Side-chain edits in a nanobody against antibiotic biosynthesis monooxygenase

Target, antibiotic biosynthesis monooxygenase from the Terrabacteria group: MYGLHGRIVATPGGGDALVALLLEGADGLADMESCRLYVISRDLKDPDAAWITEVWTDRAAHDASLKDERVREVIRRARPLIASMSDSMELVPVGGKGL

Starting nanobody, numbered sequentially along the chain: QVQLVESGGGLVQAGGSLRLSCAVSGRTVSDLSMGWFRQAPGKEREFVAGIRRSDGSTYVADSAKGRFTISRDNAKNSVYLQMDSLKPEDTALYYCAAAEFDLGFNGFSELFVDYWGQGTQVTVSS

This is the structural model for those sequences.
């Protein structure tokens, strides 16, 4: 399995809008069997920051999702709300509850 | 205002090397997240390598890992892609790319690119 964990900081005051768009993107993944987990979290210490935790069957499945037009459209709409993005931690998920 | 001009492309035999350059004008190169994309005929443009604005850390796509190296020269306001052990499948139009905000490598999708160069052709013959 292939995992990603990263942080996106919205423009000031844009945290709620960013989270809404990220959740819309997650809804577009609902029928993708290759996406095993996709969790959007608010940062408790920064209302404009969100964390994204993802688990995919493999990296190729993740990369293919970025070509999905529903995903691309959400990214285009999110782009003006983003002030910064962290490096995503690339991970090898080995198991756990919810997978 | 921000302009990216690629150079260094050309024809090379398999196993050979090329060094691509990207001259940046209108901005200081270290104020941008910089990268290289490539597009082979009939294919979508794909990420090749990037260098992060904030700390200069680099990332190379799996297809080029161990063969390509990205670097930044602040004195010449330029970014380079050193391409070694070239293969025919590396044949593509190579684009320099830049983003305003601090961009992680997994987020260095073309959807987050603010500025593109015109591209330089790399052709690898067998």
């Amino acid at each position: 399995m292939y995992g990603l964990h990263g942080r996106i900081v919205a423009t000031p005051g844009g945290g709620d809008a960013l989270v809404a768009l990220l959740l819309e993107g997650a809804d577009g993944l609902a029928d993708m069997e290759s996406c095993r987990l996709y969790v959007i979290s608010r940062d408790l210490k920064d209302p404009d920051a969100a964390w994204i935790t993802e688990v995919w069957t493999d990296r190729a499945a993740h990369d293919a999702s970025l070509k999905d037009e529903r995903v691309r459209e959400v990214i285009r709409r999110a782009r003006p709300l983003i002030a910064s993005m962290s490096d995503s931690m690339e991970l090898v998920p080995v198991g756990g509850k919810g997978l | 205002q921000v302009q990216l001009v690629e150079s260094g492309g050309g024809l090379v035999q398999a196993g050979g090397s090329l060094r691509l350059s990207c001259a940046v004008s209108g901005r200081t190169v270290s104020d941008l997240s910089m990268g290289w994309f490539r597009q082979a005929p009939g294919k979508e443009r794909e990420f090749v390598a990037g260098i992060r604005r904030s700390d200069g850390s680099t990332y190379v796509a799996d297809s080029a890992k161990g063969r390509f190296t990205i670097s930044r020269d602040n004195a010449k306001n330029s970014v380079y892609l050193q391409m070694d052990s070239l293969k025919p499948e590396d044949t593509a139009l190579y684009y320099c790319a830049a983003a305003e905000f601090d961009l992680g490598f997994n987020g260095f999708s073309e959807l987050f690119v603010d500025y593109w160069g015109q591209g330089t052709q790399v052709t690898v013959s067998s």

All structures and binding outcomes described here are computed from models of the complex rather than measured.

(1) With R52K/G107T in place, the binder is predicted to match the starting design, which remains the baseline. In CDR2, Lys52 keeps arginine's salt bridge to target Asp87 but loses its hydrogen bond to the backbone of target Met85. In CDR3, Thr107 only grazes that methionine, where glycine had no steady contact. Conserving the positive charge may be enough in this pose.

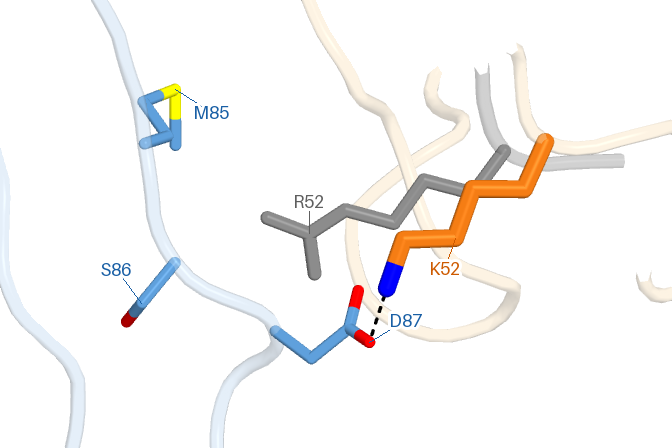
R52K beside target Met85, Ser86 and Asp87, with the old side chain gray, the new one orange and target residues blue. The close-ups each come from a single predicted structure, whose polar contacts are dashed; the description keeps to bonds found in a majority of the models.

(2) Per the model, G104I/F112W probably enhances recognition of the target, and both CDR3 edits enter the baseline. Ile104 lies against target Ser88, Met89 and Glu90, whereas glycine only skimmed the surface. Trp112 keeps phenylalanine's contacts with target Ile75, Arg79 and Met85 and adds Ile82. The pose shifts, and binder Arg52 hydrogen-bonds to the backbone of target Ser88. Either larger side chain could help by burying more nonpolar surface.

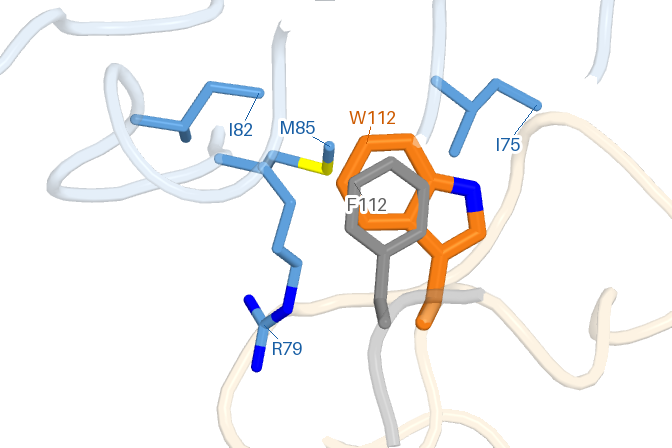
F112W with target Ile75, Arg79, Ile82 and Met85.

(3) The interface after D102F/L103Y/W112V is plausibly far less stable, and the variant is discarded. The model cannot place this binder reliably. Binder Asp102 and Leu103 had only marginal contacts, while Trp112 covered the patch around target Ile75 and Met85. Valine may be too short for that patch, or the new rings may distort CDR3.

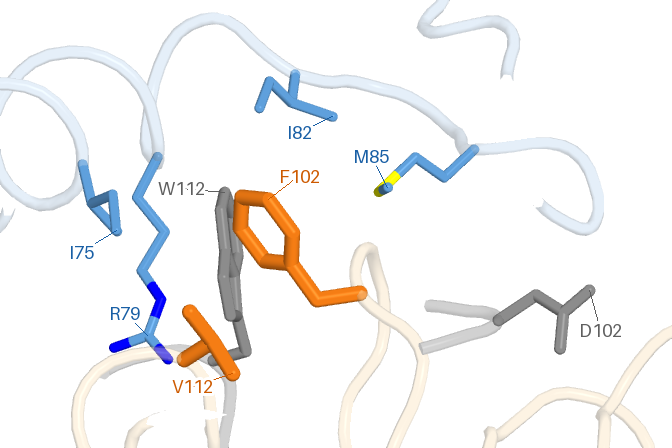
W112V and D102F with target Ile75, Arg79, Ile82 and Met85.

(4) For E100R/N106A/G107Y, predicted target binding is greatly enhanced, giving a new baseline with a shifted pose. Binder positions 100 and 107 previously contributed little contact. Now Arg100 hydrogen-bonds to the backbone of target Arg79, despite their like charges, and Tyr107 rests on target Met85. Ala106 meets target Leu4, whereas asparagine brushed the helix bearing Arg59. Nonpolar contact with the target's strands may explain part of the gain.

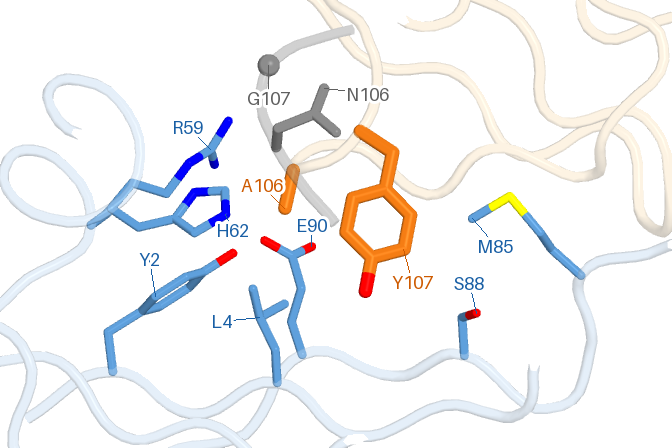
N106A and G107Y with target Tyr2, Leu4, Arg59, His62, Met85, Ser88 and Glu90.

(5) If the binder undergoes L32F/F105R, its complex is expected to form more readily, and both edits are kept. Position 32, in CDR1, makes no steady contact before or after. Binder Phe105 leaned on target Arg59; Arg105 stays there, adding salt bridges to target Asp63 and Glu90 and a hydrogen bond to target Tyr2. The binder's framework Asp62 also pairs with Arg59. This network plausibly outweighs the repulsion between the arginines, although F105R is not tested alone.

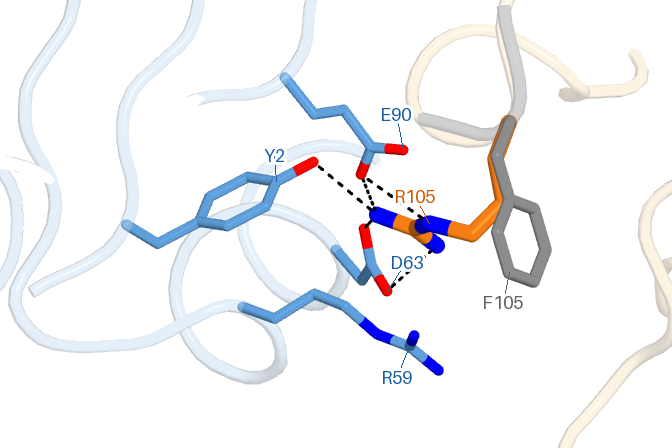
F105R with target Tyr2, Arg59, Asp63 and Glu90.

(6) With S109I/W112L in place, the binder is predicted to outperform the baseline and so replaces it. Ile109 settles against target Leu66, which serine hardly reached, a natural pairing of aliphatic side chains. Leu112 retains only light contact with the patch tryptophan covered, so a large ring is apparently dispensable there. Binder Arg52 gains a hydrogen bond to the backbone of target Ser88, while binder Arg100 loses its bond to target Arg79.

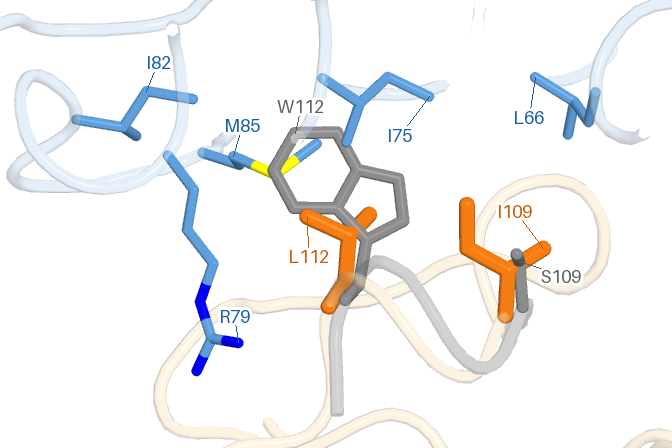
W112L and S109I with target Leu66, Ile75, Arg79, Ile82 and Met85.

(7) Per the model, L111F/L112D probably impairs recognition severely, and the baseline stands. No trustworthy arrangement of the complex emerges. Binder Leu111 lay along target Arg72, Ile75 and Arg76, its backbone bonded to Arg79. A rigid ring may fit that helix poorly, and Asp112 would bring a charge near the nonpolar target Ile75 and Met85.

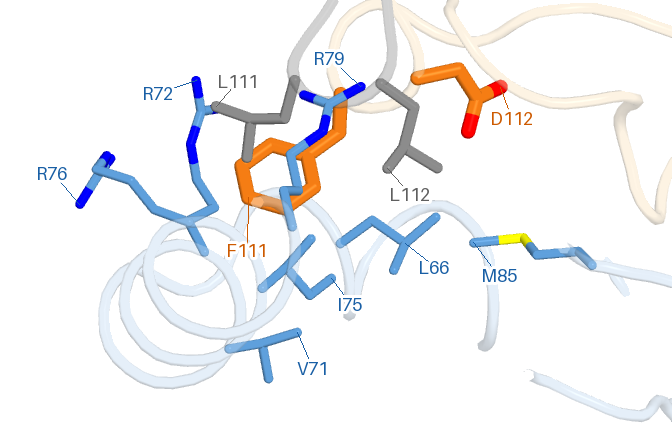
L111F and L112D with target Leu66, Arg72, Ile75, Arg76, Arg79 and Met85.

(8) The interface after R52L/I104S is plausibly less stable, so neither edit is kept. Leu52 cannot donate arginine's hydrogen bond to the backbone of target Ser88. Ser104 gives up isoleucine's contact with target Met89 and scarcely reaches Ser88. Binder Tyr107 also moves from target Met85 to His62 and Leu66. Together, the edits seem to loosen the hold on the target's Ser88 region.

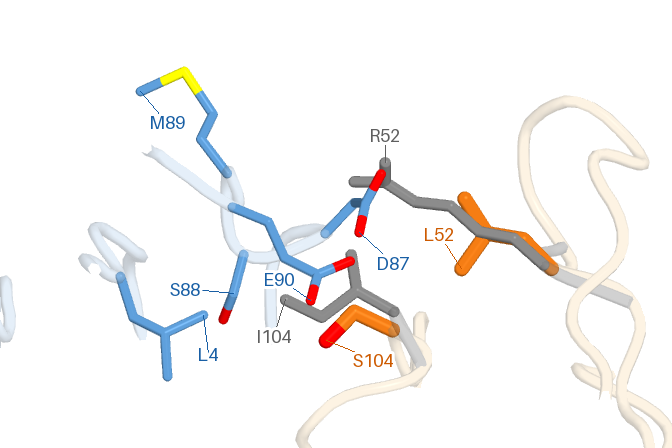
I104S and R52L with target Asp87, Ser88, Met89 and Glu90.

(9) For R100G/I109A, predicted target binding is diminished, and the baseline is retained. Gly100 removes a positive charge near target Arg79, which might seem helpful, but Ala109 no longer reaches target Leu66. The lost hydrophobic contact or the added flexibility of glycine could account for the decline.

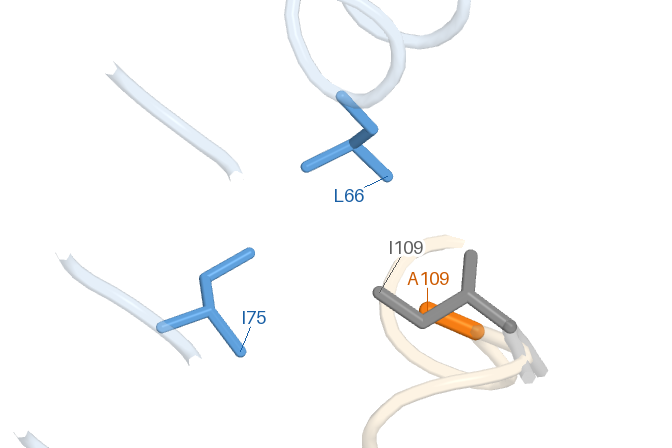
I109A with target Leu66 and Ile75.

(10) If the binder undergoes F101S/L112S, its complex is expected to form far less readily, and the edits are dropped. The model finds no dependable binding position. Phe101, in CDR3, covered target Ile82, Ser84 and Met85, with binder Leu112 at the edge of the same patch. Small, polar serines would probably leave this largely hydrophobic surface exposed.

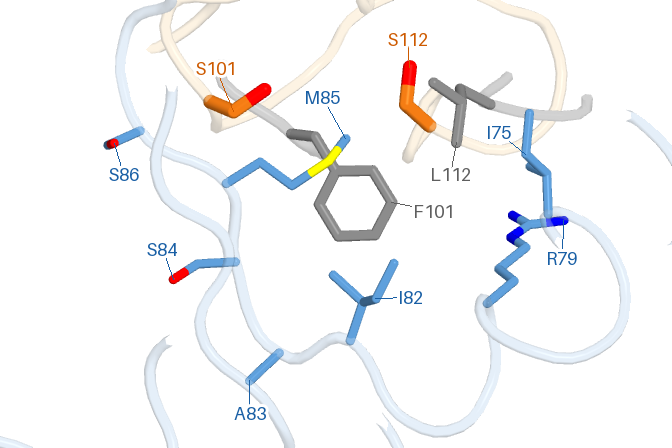
F101S and L112S with target Ile75, Arg79, Ile82, Ser84 and Met85.

(11) With F101A/Y107L in place, the binder is predicted to fall far short of the baseline, which is unchanged. Ala101 loses all of phenylalanine's steady contacts, and Leu107 only brushes target Met85, where tyrosine sat firmly. Binder Ile104 also leaves target Met89, and the framework salt bridge disappears. Removing both rings seems to unsettle the wider interface.

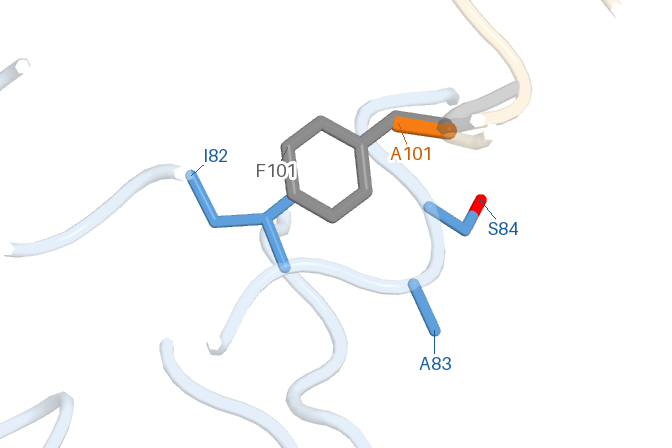
F101A with target Ile82, Ala83 and Ser84, the old binder superimposed on the new pose.

(12) Per the model, R52N/Y107T probably impairs recognition greatly, and it is not adopted. The shorter Asn52 loses the bond to target Ser88, and Thr107 contacts target Leu66 instead of Met85. Binder Arg105 also loses its hydrogen bond to target Tyr2. Threonine at 107 was tolerated in the first variant, so the cost may lie in losing tyrosine, Arg52 or both.

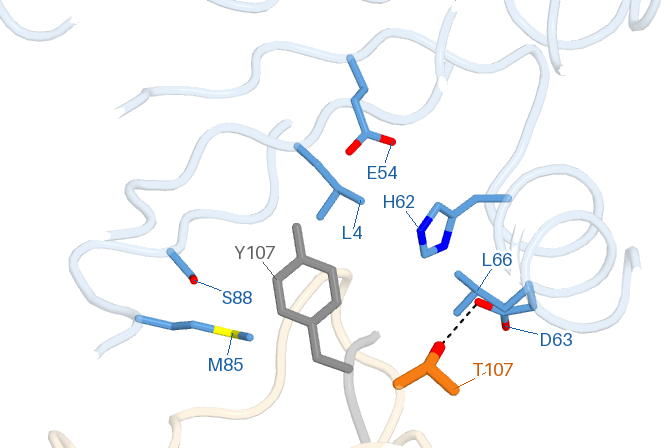
Y107T with target Leu4, His62, Leu66, Met85 and Ser88.

(13) The interface after R52Y/F101Y/L111F is plausibly far less stable, leaving the baseline in place. The binder's position is too uncertain to assign contacts. Tyr52 removes the arginine that bonded to target Ser88, Tyr101 adds a hydroxyl to the ring that covered target Ile82 and Met85, and Phe111 enlarges the residue facing target Ile75. Their effects cannot be separated.

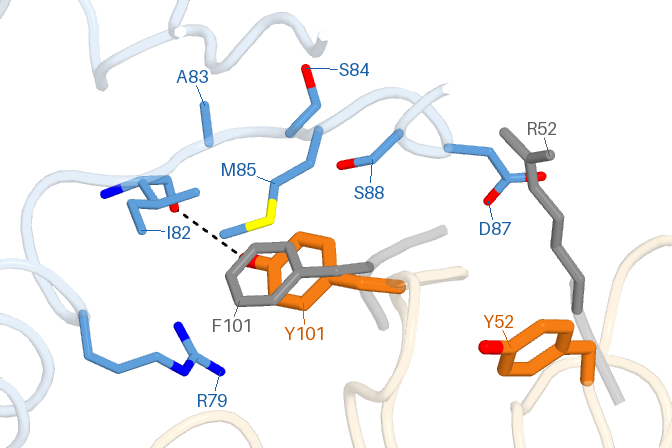
F101Y and R52Y with target Ile82, Ser84, Met85, Asp87 and Ser88.

(14) For Y107R/L112Y, predicted target binding is preserved, with no gain to displace the baseline. Arg107 trades tyrosine's hold on target Met85 for glancing contacts, including target Glu54. Tyr112 meets target Ile75 and Met85 more fully than leucine did. Binder Glu110 gains a salt bridge to target Arg72, while binder Ile109 leaves target Leu66. One ring may compensate for the other at Met85.

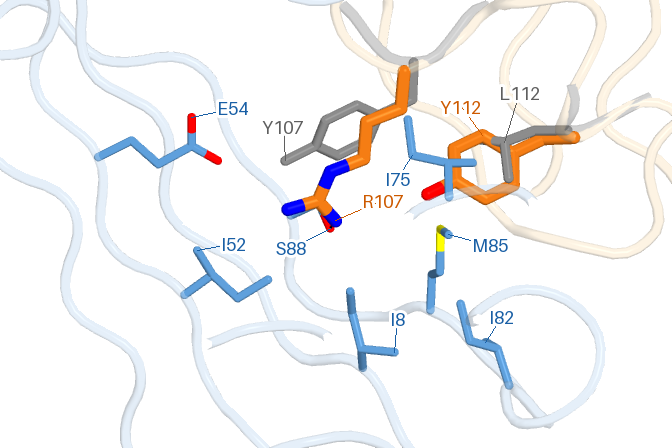
Y107R and L112Y with target Glu54, Ile75, Ile82, Met85 and Ser88.

(15) If the binder undergoes R100D/L111Y, its complex is expected to form less readily, and the variant is set aside. Asp100 forms no salt bridge with target Arg79, despite the charge reversal. Tyr111 hydrogen-bonds to target Arg76 but loses leucine's contact with target Ile75. The backbones of binder residues 111 and 113 both release Arg79, losses that the new bonds apparently do not offset.

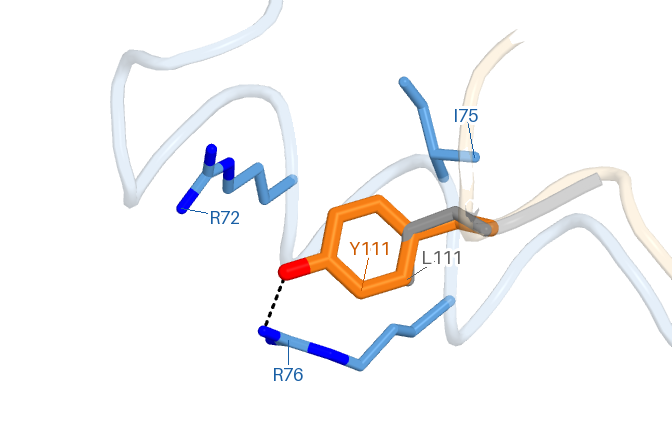
L111Y with target Arg72, Ile75 and Arg76.

(16) With R100D/R105V/A106N in place, the binder is predicted to underperform the baseline by a wide margin, and the edits are rejected. Val105 loses arginine's whole polar network, including the salt bridges to target Asp63 and Glu90. Asn106 exchanges target Leu4 for a bond to the Ser88 backbone, and Asp100 bonds to target Arg79 through its own backbone. The missing salt bridges are a likely contributor.

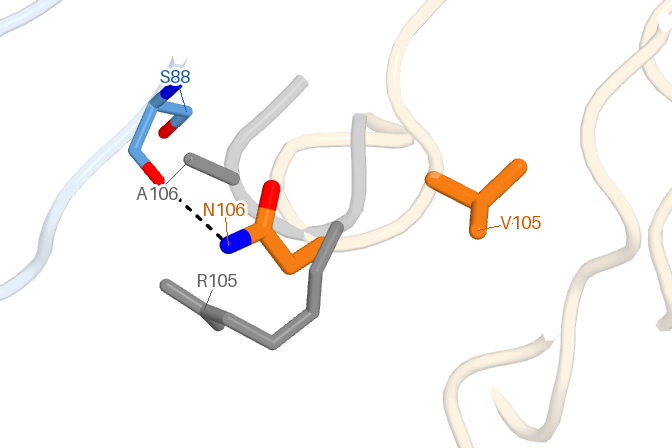
R105V and A106N with target Ser88, the old binder superimposed on the new pose.

(17) Per the model, I104P/R105G probably impairs recognition, so the baseline holds. Pro104 keeps contact with target Ser88 but not Met89, and Gly105 merely skims target Arg59 and Glu90. Binder Asp62 also loses its salt bridge to Arg59. The result again points to the charged network, although proline and glycine may also reshape the loop.

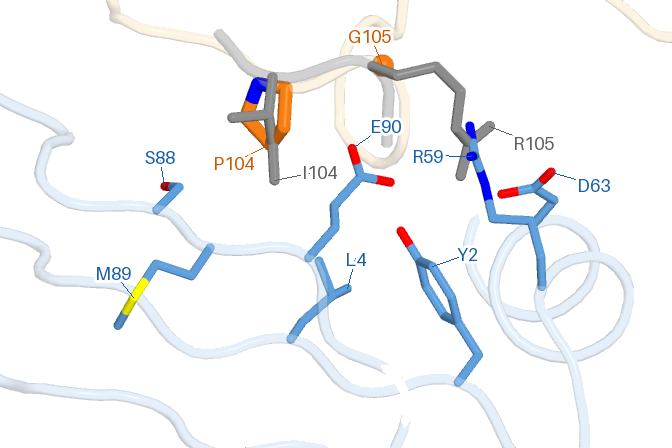
R105G and I104P with target Tyr2, Arg59, Asp63, Ser88, Met89 and Glu90.

(18) The interface after R52Y/L111Q/L112F is plausibly far less stable, and none of the edits is carried forward. Tyr52 loses the hydrogen bond to target Ser88. Gln111 keeps target Ile75 and the backbone bond to Arg79 but leaves Arg72 and Arg76, while binder Val113 releases Arg79. Phe112 covers more target surface than leucine, suggesting that the cost lies at binder positions 52 and 111.

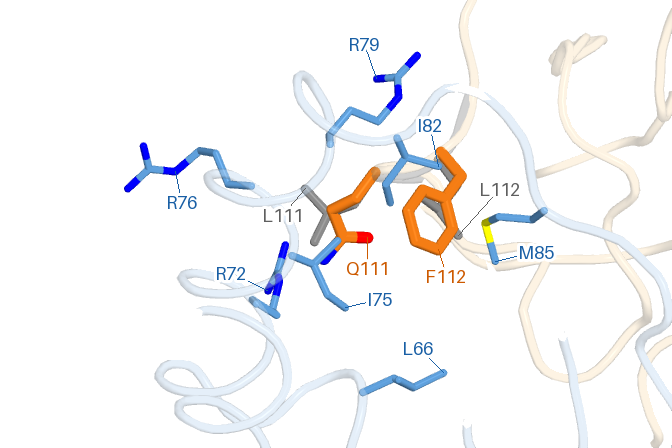
L111Q and L112F with target Arg72, Ile75, Arg76, Arg79, Ile82 and Met85.

(19) For F101L/V113W, predicted target binding is greatly diminished, and the baseline is kept. Leu101 preserves phenylalanine's contacts and adds target Arg79, so lost coverage there does not explain the result. Trp113 loses valine's backbone bond to Arg79, as does binder Leu111. The bulky indole may displace this end of CDR3.

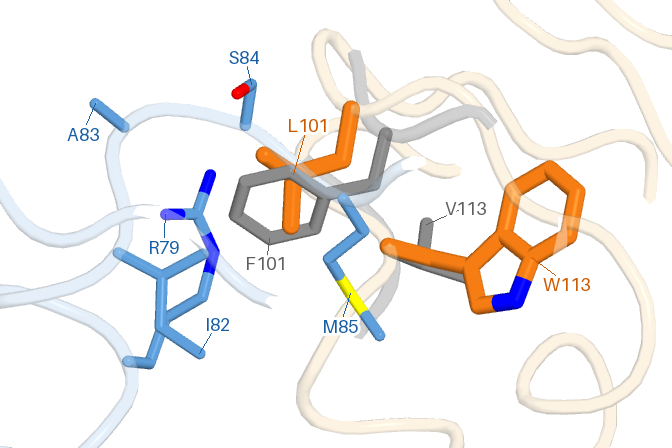
F101L and V113W with target Arg79, Ile82, Ala83, Ser84 and Met85.

The best design overall is variant 6, which carries L32F/E100R/G104I/F105R/N106A/G107Y/S109I/F112L. It has a confidently modelled interface and is predicted to bind far better than the starting nanobody.

Its sequence is: QVQLVESGGGLVQAGGSLRLSCAVSGRTVSDFSMGWFRQAPGKEREFVAGIRRSDGSTYVADSAKGRFTISRDNAKNSVYLQMDSLKPEDTALYYCAAARFDLIRAYFIELLVDYWGQGTQVTVSS

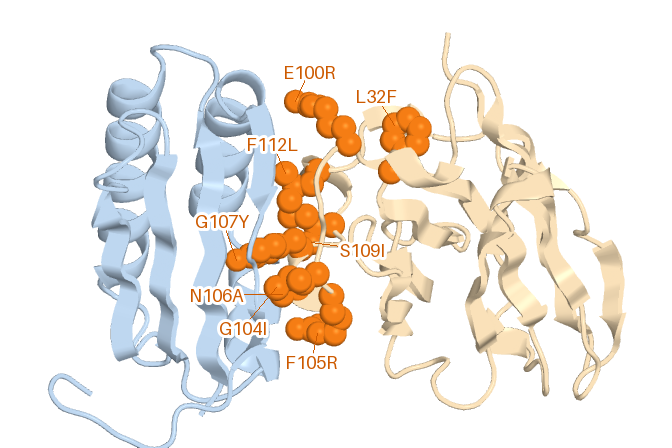
The whole final complex, with the target pale blue, the binder pale orange and the side chains that differ from the start as orange spheres.

Against this target, the predictions favor a CDR3 that combines hydrophobic coverage with well-placed polar contacts. On the target's strands and adjoining loops, they favor binder Phe101 over Ile82 and Met85, a ring such as Tyr107 at Met85, a small Ala106 at Leu4 and an aliphatic Ile104 at Met89. On its helices, they favor binder Ile109 against Leu66 and Leu111 along Arg72, Ile75 and Arg76. Binder position 112 accepts leucine or an aromatic residue.

The favored polar contacts join binder Arg105 to target Tyr2, Asp63 and Glu90, binder Asp62 to target Arg59, and binder Arg52 to the target Ser88 backbone. Target Arg79 is held by binder Asp114 and the backbones of Leu111 and Val113, and it tolerates binder Arg100 nearby.

The predictions disfavor losing the positive charge at binder position 52 or 105, shrinking 104 or 109, replacing Phe101 or Leu111, placing valine, serine or aspartate at 112, and adding bulk at 113. Because every variant combines edits, these preferences remain inferences about the individual positions.